# Mutating a nanobody against a flavodoxin-like domain-containing protein

Target, a flavodoxin-like domain-containing protein: MSTEIYYFSGTGNSLVTARNIAEKMNGKLISIPSVMDQESLKTNAEVIGIVFPVYYATNDCGIPLIIGRFIRKLENIGSKYLFAVCTSGYMSGETIENLSKLIQSRGAKLAAGFTVTMSNKILTKEKQYKMFNN

Starting nanobody, numbered sequentially along the chain: QVQLAESGGGLVQPGGSLRLSCSASGGSLFLPLMGWYRQAPGKQRELVASIYYVVITTTNYADSVKGRFTISRDNVEKRVYLEMNNLKPEDTAVYYCNAERLDDEYWGQGTQVTVSS

All structures and effects on binding described here came from computational prediction, not from experiment.

## F30W, P32S and Y52G

The starting nanobody served as the first baseline. In its CDR1, F30 packed against target M1, V47 and Y81, and P32 against Y81; in CDR2, Y52 touched target Q128. In the F30W/P32S/Y52G variant, predicted recognition of the target was far poorer. No reliable pose emerged, and the three mutations could not be judged separately.

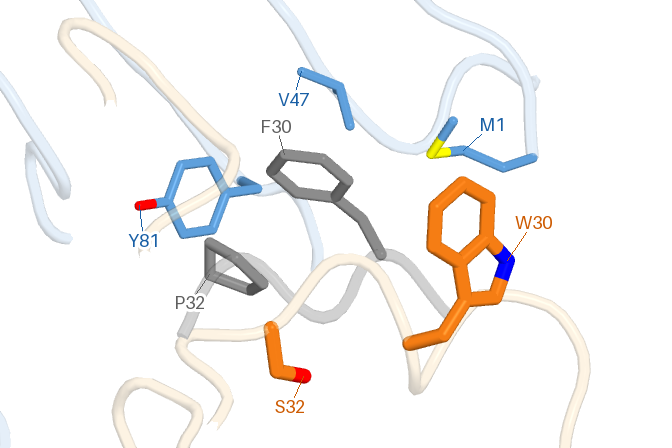
F30W and P32S overlaid on the baseline pose near target M1, V47 and Y81, with old side chains gray, new ones orange and target residues blue. Each close-up shows one of several predicted models, with close polar atoms joined by dashes; the discussion ignores those that don't recur across predictions.

## L33E, M34W and Y52F

In CDR1, L33 lay against target M131 and F132, while M34 only grazed F132. Binder Y52 touched target Q128. With L33E, M34W and Y52F in place, the binder was predicted to outperform the baseline, and it became the new one.

E33 hydrogen-bonded to target Q128, F52 packed against target F114, K125 and Q128, and W34 made no lasting contact. Binder S50, Y53 and L102 lost contacts with target F132, K24 and Y129, respectively. A polar partner for Q128 and a less polar ring beside F114 may have outweighed those losses, although neither was tested alone.

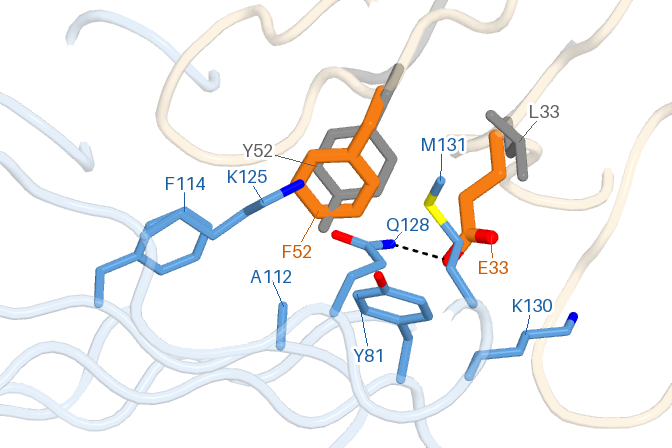
Y52F and L33E with target F114, K125, Q128 and M131.

## S28R

S28 in CDR1 barely reached target M1 and E46. Predicted binding after S28R was about the same, so the baseline stood. The arginine formed a salt bridge with E46, but ion pairs at an interface's edge often barely repay the cost of displacing water.

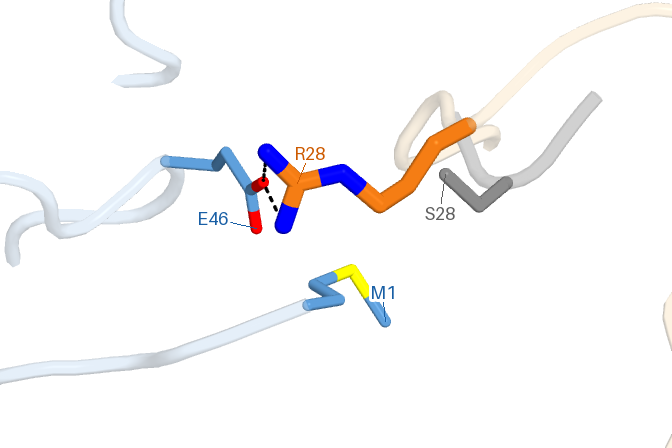
S28R beside target M1 and E46.

## R101F

R101 in CDR3 formed a salt bridge with target E46 and a hydrogen bond to the backbone of target S79. The R101F change seemed to hurt predicted binding badly, leaving no dependable pose. Phenylalanine can make neither interaction, which suggested that this arginine was a polar anchor.

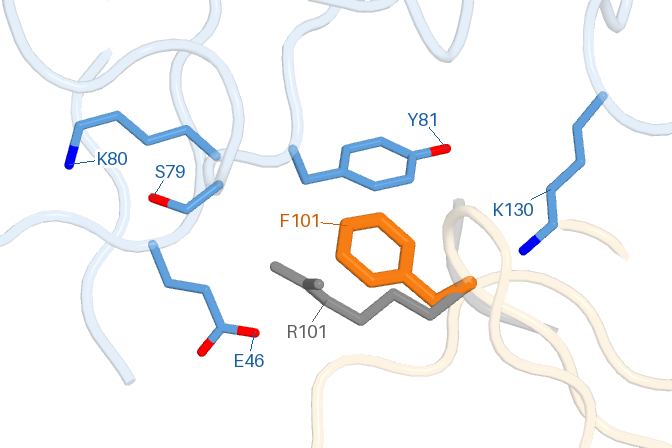
R101F overlaid on the baseline pose near target E46, S79 and Y81.

## S28R, Y53F and E100Y

Binder S28 skimmed target M1 and E46, Y53 in CDR2 had no steady partner, and E100 in CDR3 brushed target K130. Introduced into the baseline, S28R, Y53F and E100Y produced a predicted gain in binding, and all three were carried forward.

R28 and F53 made little or no contact, but Y100 packed against target K130 and F132. Binder E33 and framework residues Y37 and L47 also closed on F132. Better burial of that ring was a plausible cause, though E100Y was not isolated.

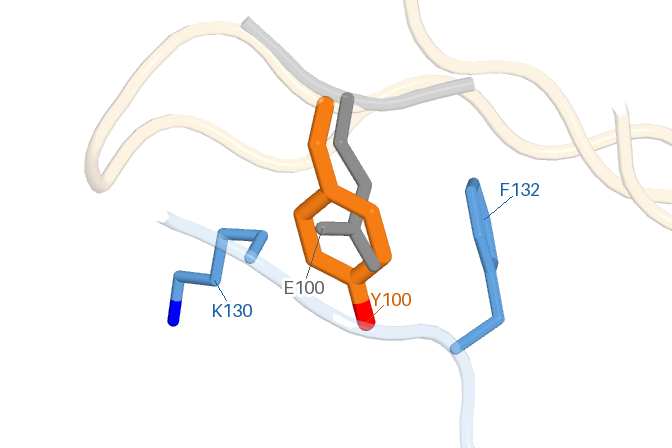
E100Y beside target K130 and F132.

## I56S, R101F and D103Q

I56 in CDR2 packed against target F114 and L123, and R101 held target E46 and S79. D103 in CDR3 lay against target K109 and Y129, forming a salt bridge with the first and a hydrogen bond with the second. I56S, R101F and D103Q together seemed to diminish predicted affinity sharply. The mutant had no convincing pose, but R101F alone had done as much, so little could be concluded about the other two.

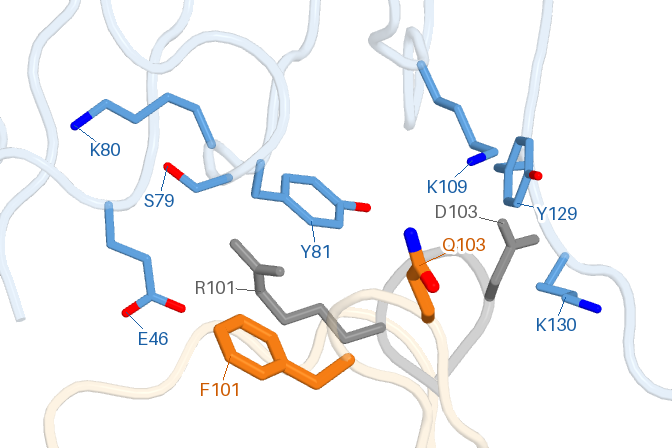
D103Q and R101F overlaid on the baseline pose near target E46, S79, K109 and Y129.

## Y100I

The newly introduced Y100 rested on target K130 and F132. In the Y100I variant, predicted recognition improved, and this mutant became the baseline. Isoleucine kept the same partners, so the contacts alone did not explain the gain. A compact nonpolar side chain may have fitted better between the lysine's aliphatic stem and the phenyl ring.

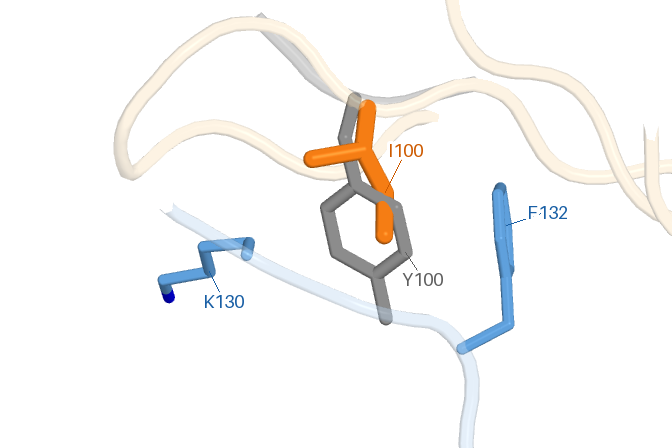
Y100I beside target K130 and F132.

## L102G

L102 in CDR3 packed against target A111. With L102G in place, the binder was predicted to underperform the baseline by a wide margin.

Glycine made no steady contact. Binder R101 gained packing on target Y81, but binder E33 lost its packing on target Q128 and F132, and binder Y37 left F132. Removing the leucine probably emptied a hydrophobic site and loosened the loop, with effects spreading across the interface.

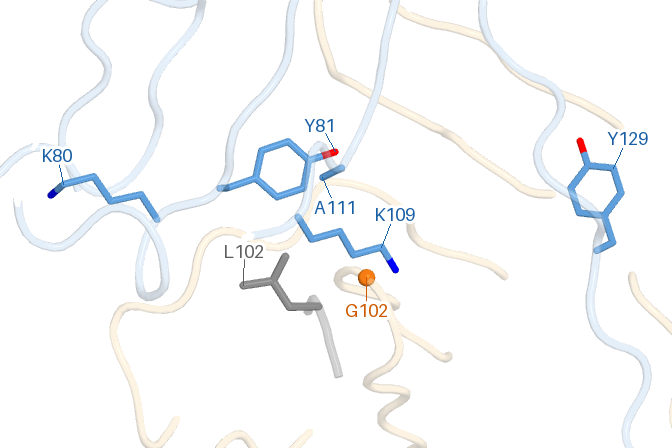
L102G among target Y81, K109, A111 and Y129.

## L29K, R101F and D103Q

L29 in CDR1 grazed target E46. Binder R101 bonded to target E46 and S79, and D103 to target K109 and Y129. Predicted binding after L29K, R101F and D103Q was weaker.

K29 touched target S2 and hydrogen-bonded to E46 through its backbone. F101 packed against E46 and target Y81, while Q103 scarcely reached K109. Binder F30 traded target M1 and Y81 for M25, and binder E33 lost its packing on target Q128. The new contacts apparently could not replace the CDR3 salt bridges.

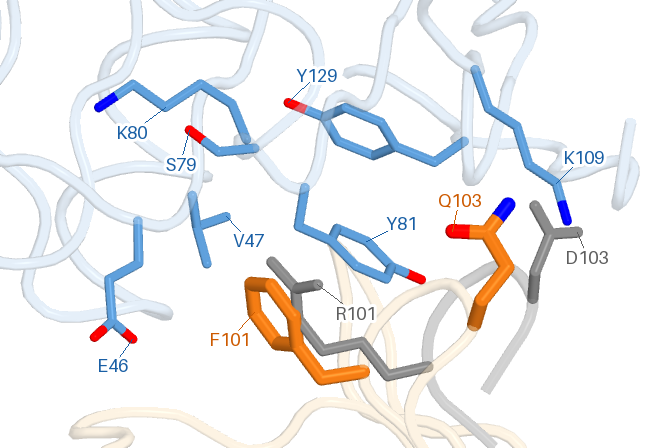
R101F and D103Q with target E46, S79, Y81, K109 and Y129.

## F30K, I56V and D103S

Binder F30 covered target M1, V47 and Y81, and its backbone hydrogen-bonded to target E46. I56 touched target F114 and L123, and D103 engaged target K109 and Y129. The combination of F30K, I56V and D103S seemed to hurt predicted binding severely, and no trustworthy pose was found. A charge in a nonpolar site, a shortened hydrophobic side chain and a missing salt bridge could each have contributed.

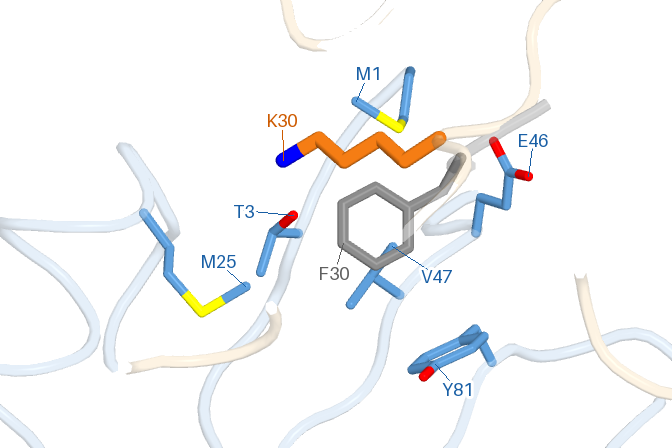
F30K overlaid on the baseline pose near target M1, E46, V47 and Y81.

## V54Y

V54 in CDR2 sat among target Y81, F83 and F114. Introduced into the baseline, V54Y produced a large predicted loss in binding, with no reliable pose. These aromatic strand residues probably left room for a valine but not for another ring.

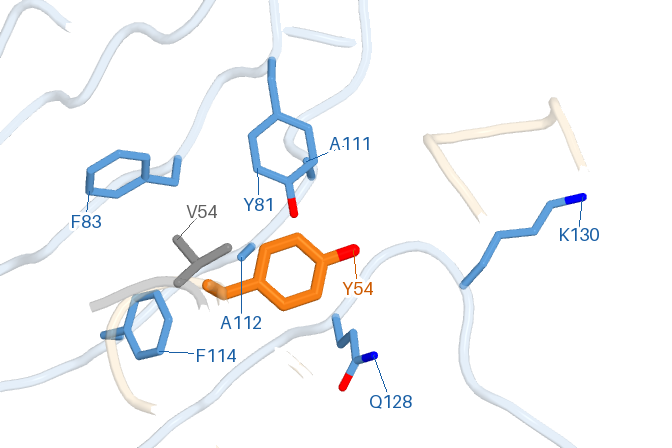
V54Y overlaid on the baseline pose near target Y81, F83 and F114.

## I100E, R101F and D103Q

In CDR3, I100 packed against target K130 and F132, R101 bonded to target E46 and S79, and D103 to target K109 and Y129. I100E, R101F and D103Q seemed to diminish predicted affinity greatly.

E100 touched target M131 instead, F101 lay on target Y81, and Q103 had no stable partner. Binder R28 paired with E46 and binder F30 reached target M25, but binder E33 and L102 lost their packing on target Q128 and A111, respectively. Most of the loop's original grip was gone, which likely explained the loss.

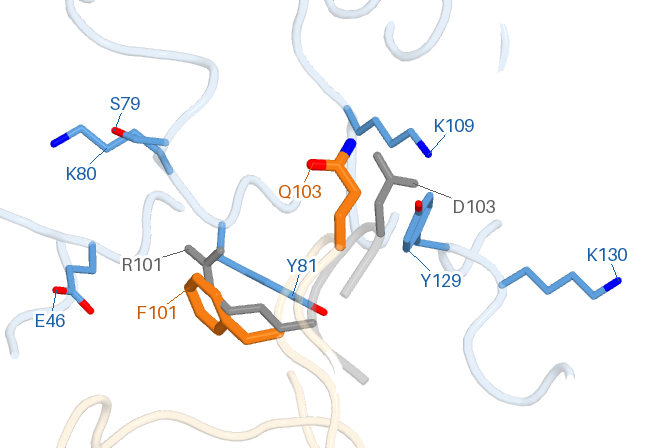
R101F and D103Q with target E46, Y81, K109 and Y129.

## L29K

Binder L29 made only glancing contact with target E46. In the L29K variant, predicted recognition was far poorer than in the baseline.

The lysine formed no salt bridge and still only grazed E46. Binder E33 lost its packing on target Q128 and F132, and binder Y37 left F132. Leucine may have supported the shape of CDR1, but the contacts did not explain why L29K fared worse alone than alongside R101F and D103Q.

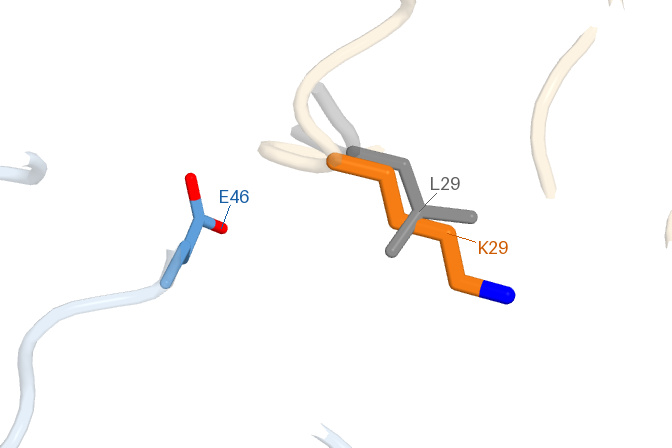
L29K beside target E46.

## F30V, I51V and V54D

Binder F30 packed against target M1, V47 and Y81. In CDR2, I51 brushed target F132, and V54 nestled against target Y81, F83 and F114. With F30V, I51V and V54D in place, the binder was predicted to fall far short of the baseline and had no credible pose. Burying a carboxylate among aromatic rings would be costly, although the smaller side chains at 30 and 51 may also have mattered.

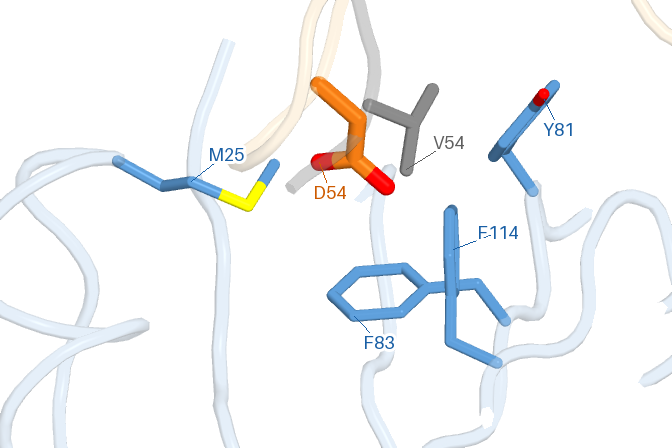
V54D overlaid on the baseline pose near target Y81, F83 and F114.

## N98L

N98 in CDR3 lightly touched target F132. Predicted binding after N98L was essentially the same, and the mutation was not kept. Leucine packed against F132, and binder E105 gained contact with target K130. With F132 already well covered, further packing may have had little to add.

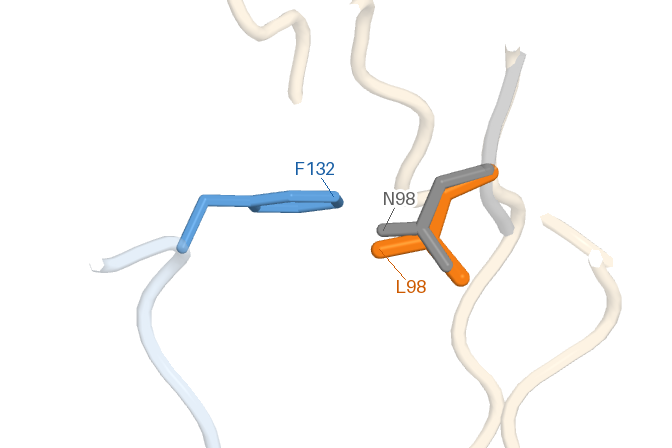
N98L beside target F132.

## F30L

Binder F30 lay on target M1, V47 and Y81, with its backbone bonded to target E46. The F30L change seemed to hurt predicted binding greatly, and no dependable pose remained. Hydrophobicity alone was apparently insufficient. Since mutants carrying tryptophan, lysine or valine here had also fared badly, albeit with other mutations, the site may have required phenylalanine's size and flat shape.

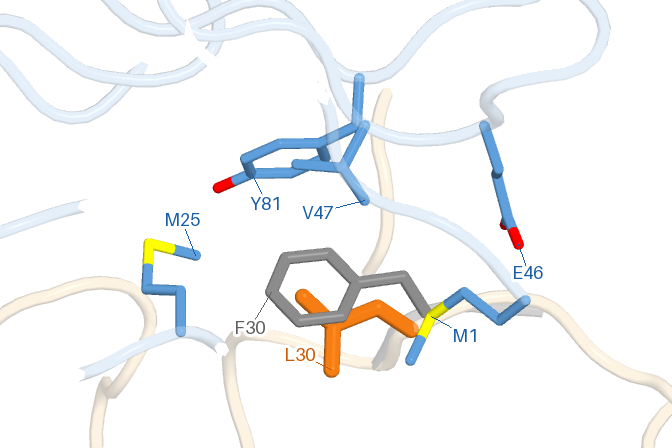
F30L overlaid on the baseline pose near target M1, V47 and Y81.

## E33S, V54Y and R101H

Binder E33 hydrogen-bonded to target Q128 and packed against it and target F132. V54 touched target Y81, F83 and F114, and R101 bonded to target E46 and S79. Introduced into the baseline, E33S, V54Y and R101H produced a large predicted loss in binding, without a convincing pose. V54Y alone had done likewise, masking any effect of the other two.

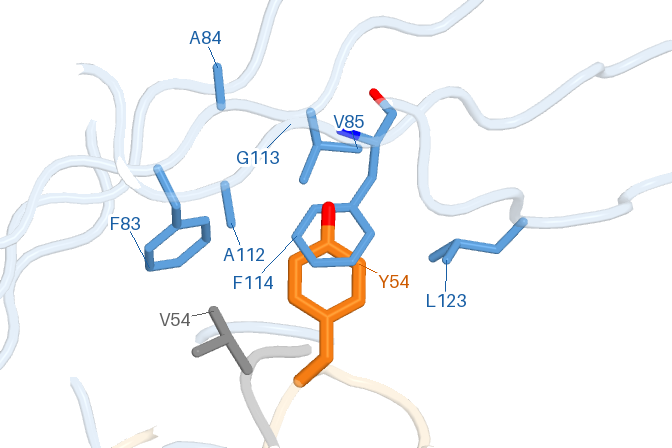
V54Y overlaid on the baseline pose near target F83, V85, F114 and L123.

## T58V, I100P and D103Y

T58 in CDR2 hydrogen-bonded to target K125. Binder I100 packed against target K130 and F132, and D103 engaged target K109 and Y129. T58V, I100P and D103Y seemed to diminish predicted affinity steeply, and the mutant could not be placed reliably. Valine lacks the hydroxyl, tyrosine lacks the charge and proline constrains the backbone, so any of them could have been responsible.

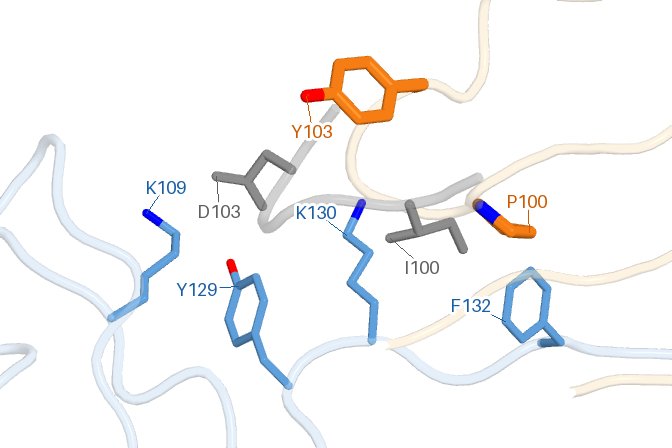
D103Y and I100P overlaid on the baseline pose near target K109, Y129, K130 and F132.

## The resulting design

The best design was the baseline established by Y100I, which differed from the start by S28R, L33E, M34W, Y52F, Y53F and E100I. It was predicted to bind far better than the starting nanobody, and its interface was modelled with moderate confidence.

Final sequence: QVQLAESGGGLVQPGGSLRLSCSASGGRLFLPEWGWYRQAPGKQRELVASIFFVVITTTNYADSVKGRFTISRDNVEKRVYLEMNNLKPEDTAVYYCNAIRLDDEYWGQGTQVTVSS

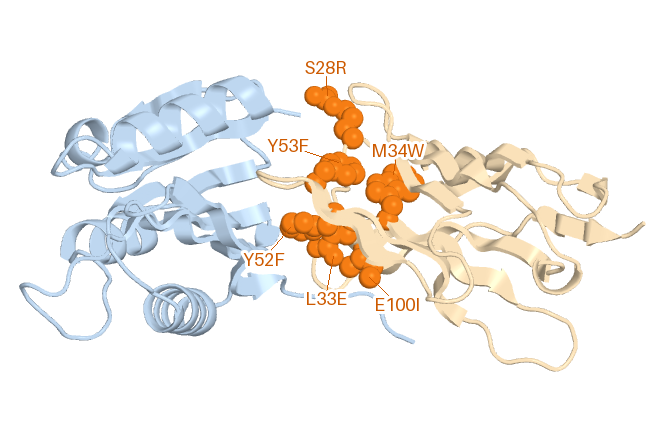
The final complex, with the target pale blue, the binder pale orange and side chains that differ from the start as orange spheres.

## What this target wants from a binder

The predictions favored closely fitted nonpolar side chains on the target's strands: phenylalanine at binder position 30 against V47 and Y81, valine at 54 among Y81, F83 and F114, and leucine at 102 on A111. Binder F52, V55 and I56 extended this packing around target F114, though none was tested alone. At target F132, isoleucine at binder position 100 was preferred to tyrosine, with framework Y37 and L47 also covering the ring.

Among polar contacts, the clearest preference was for arginine at 101, paired with target E46 and S79. Binder D103 with target K109 and Y129, E33 with target Q128, and T58 with target K125 were retained, but were changed only in combinations.

The predictions argued against replacing binder F30, enlarging V54, removing the side chain of L102, taking the charge from R101 or placing lysine at 29. Added contacts were not enough in themselves: neither a salt bridge from position 28 nor more packing from position 98 improved predicted binding.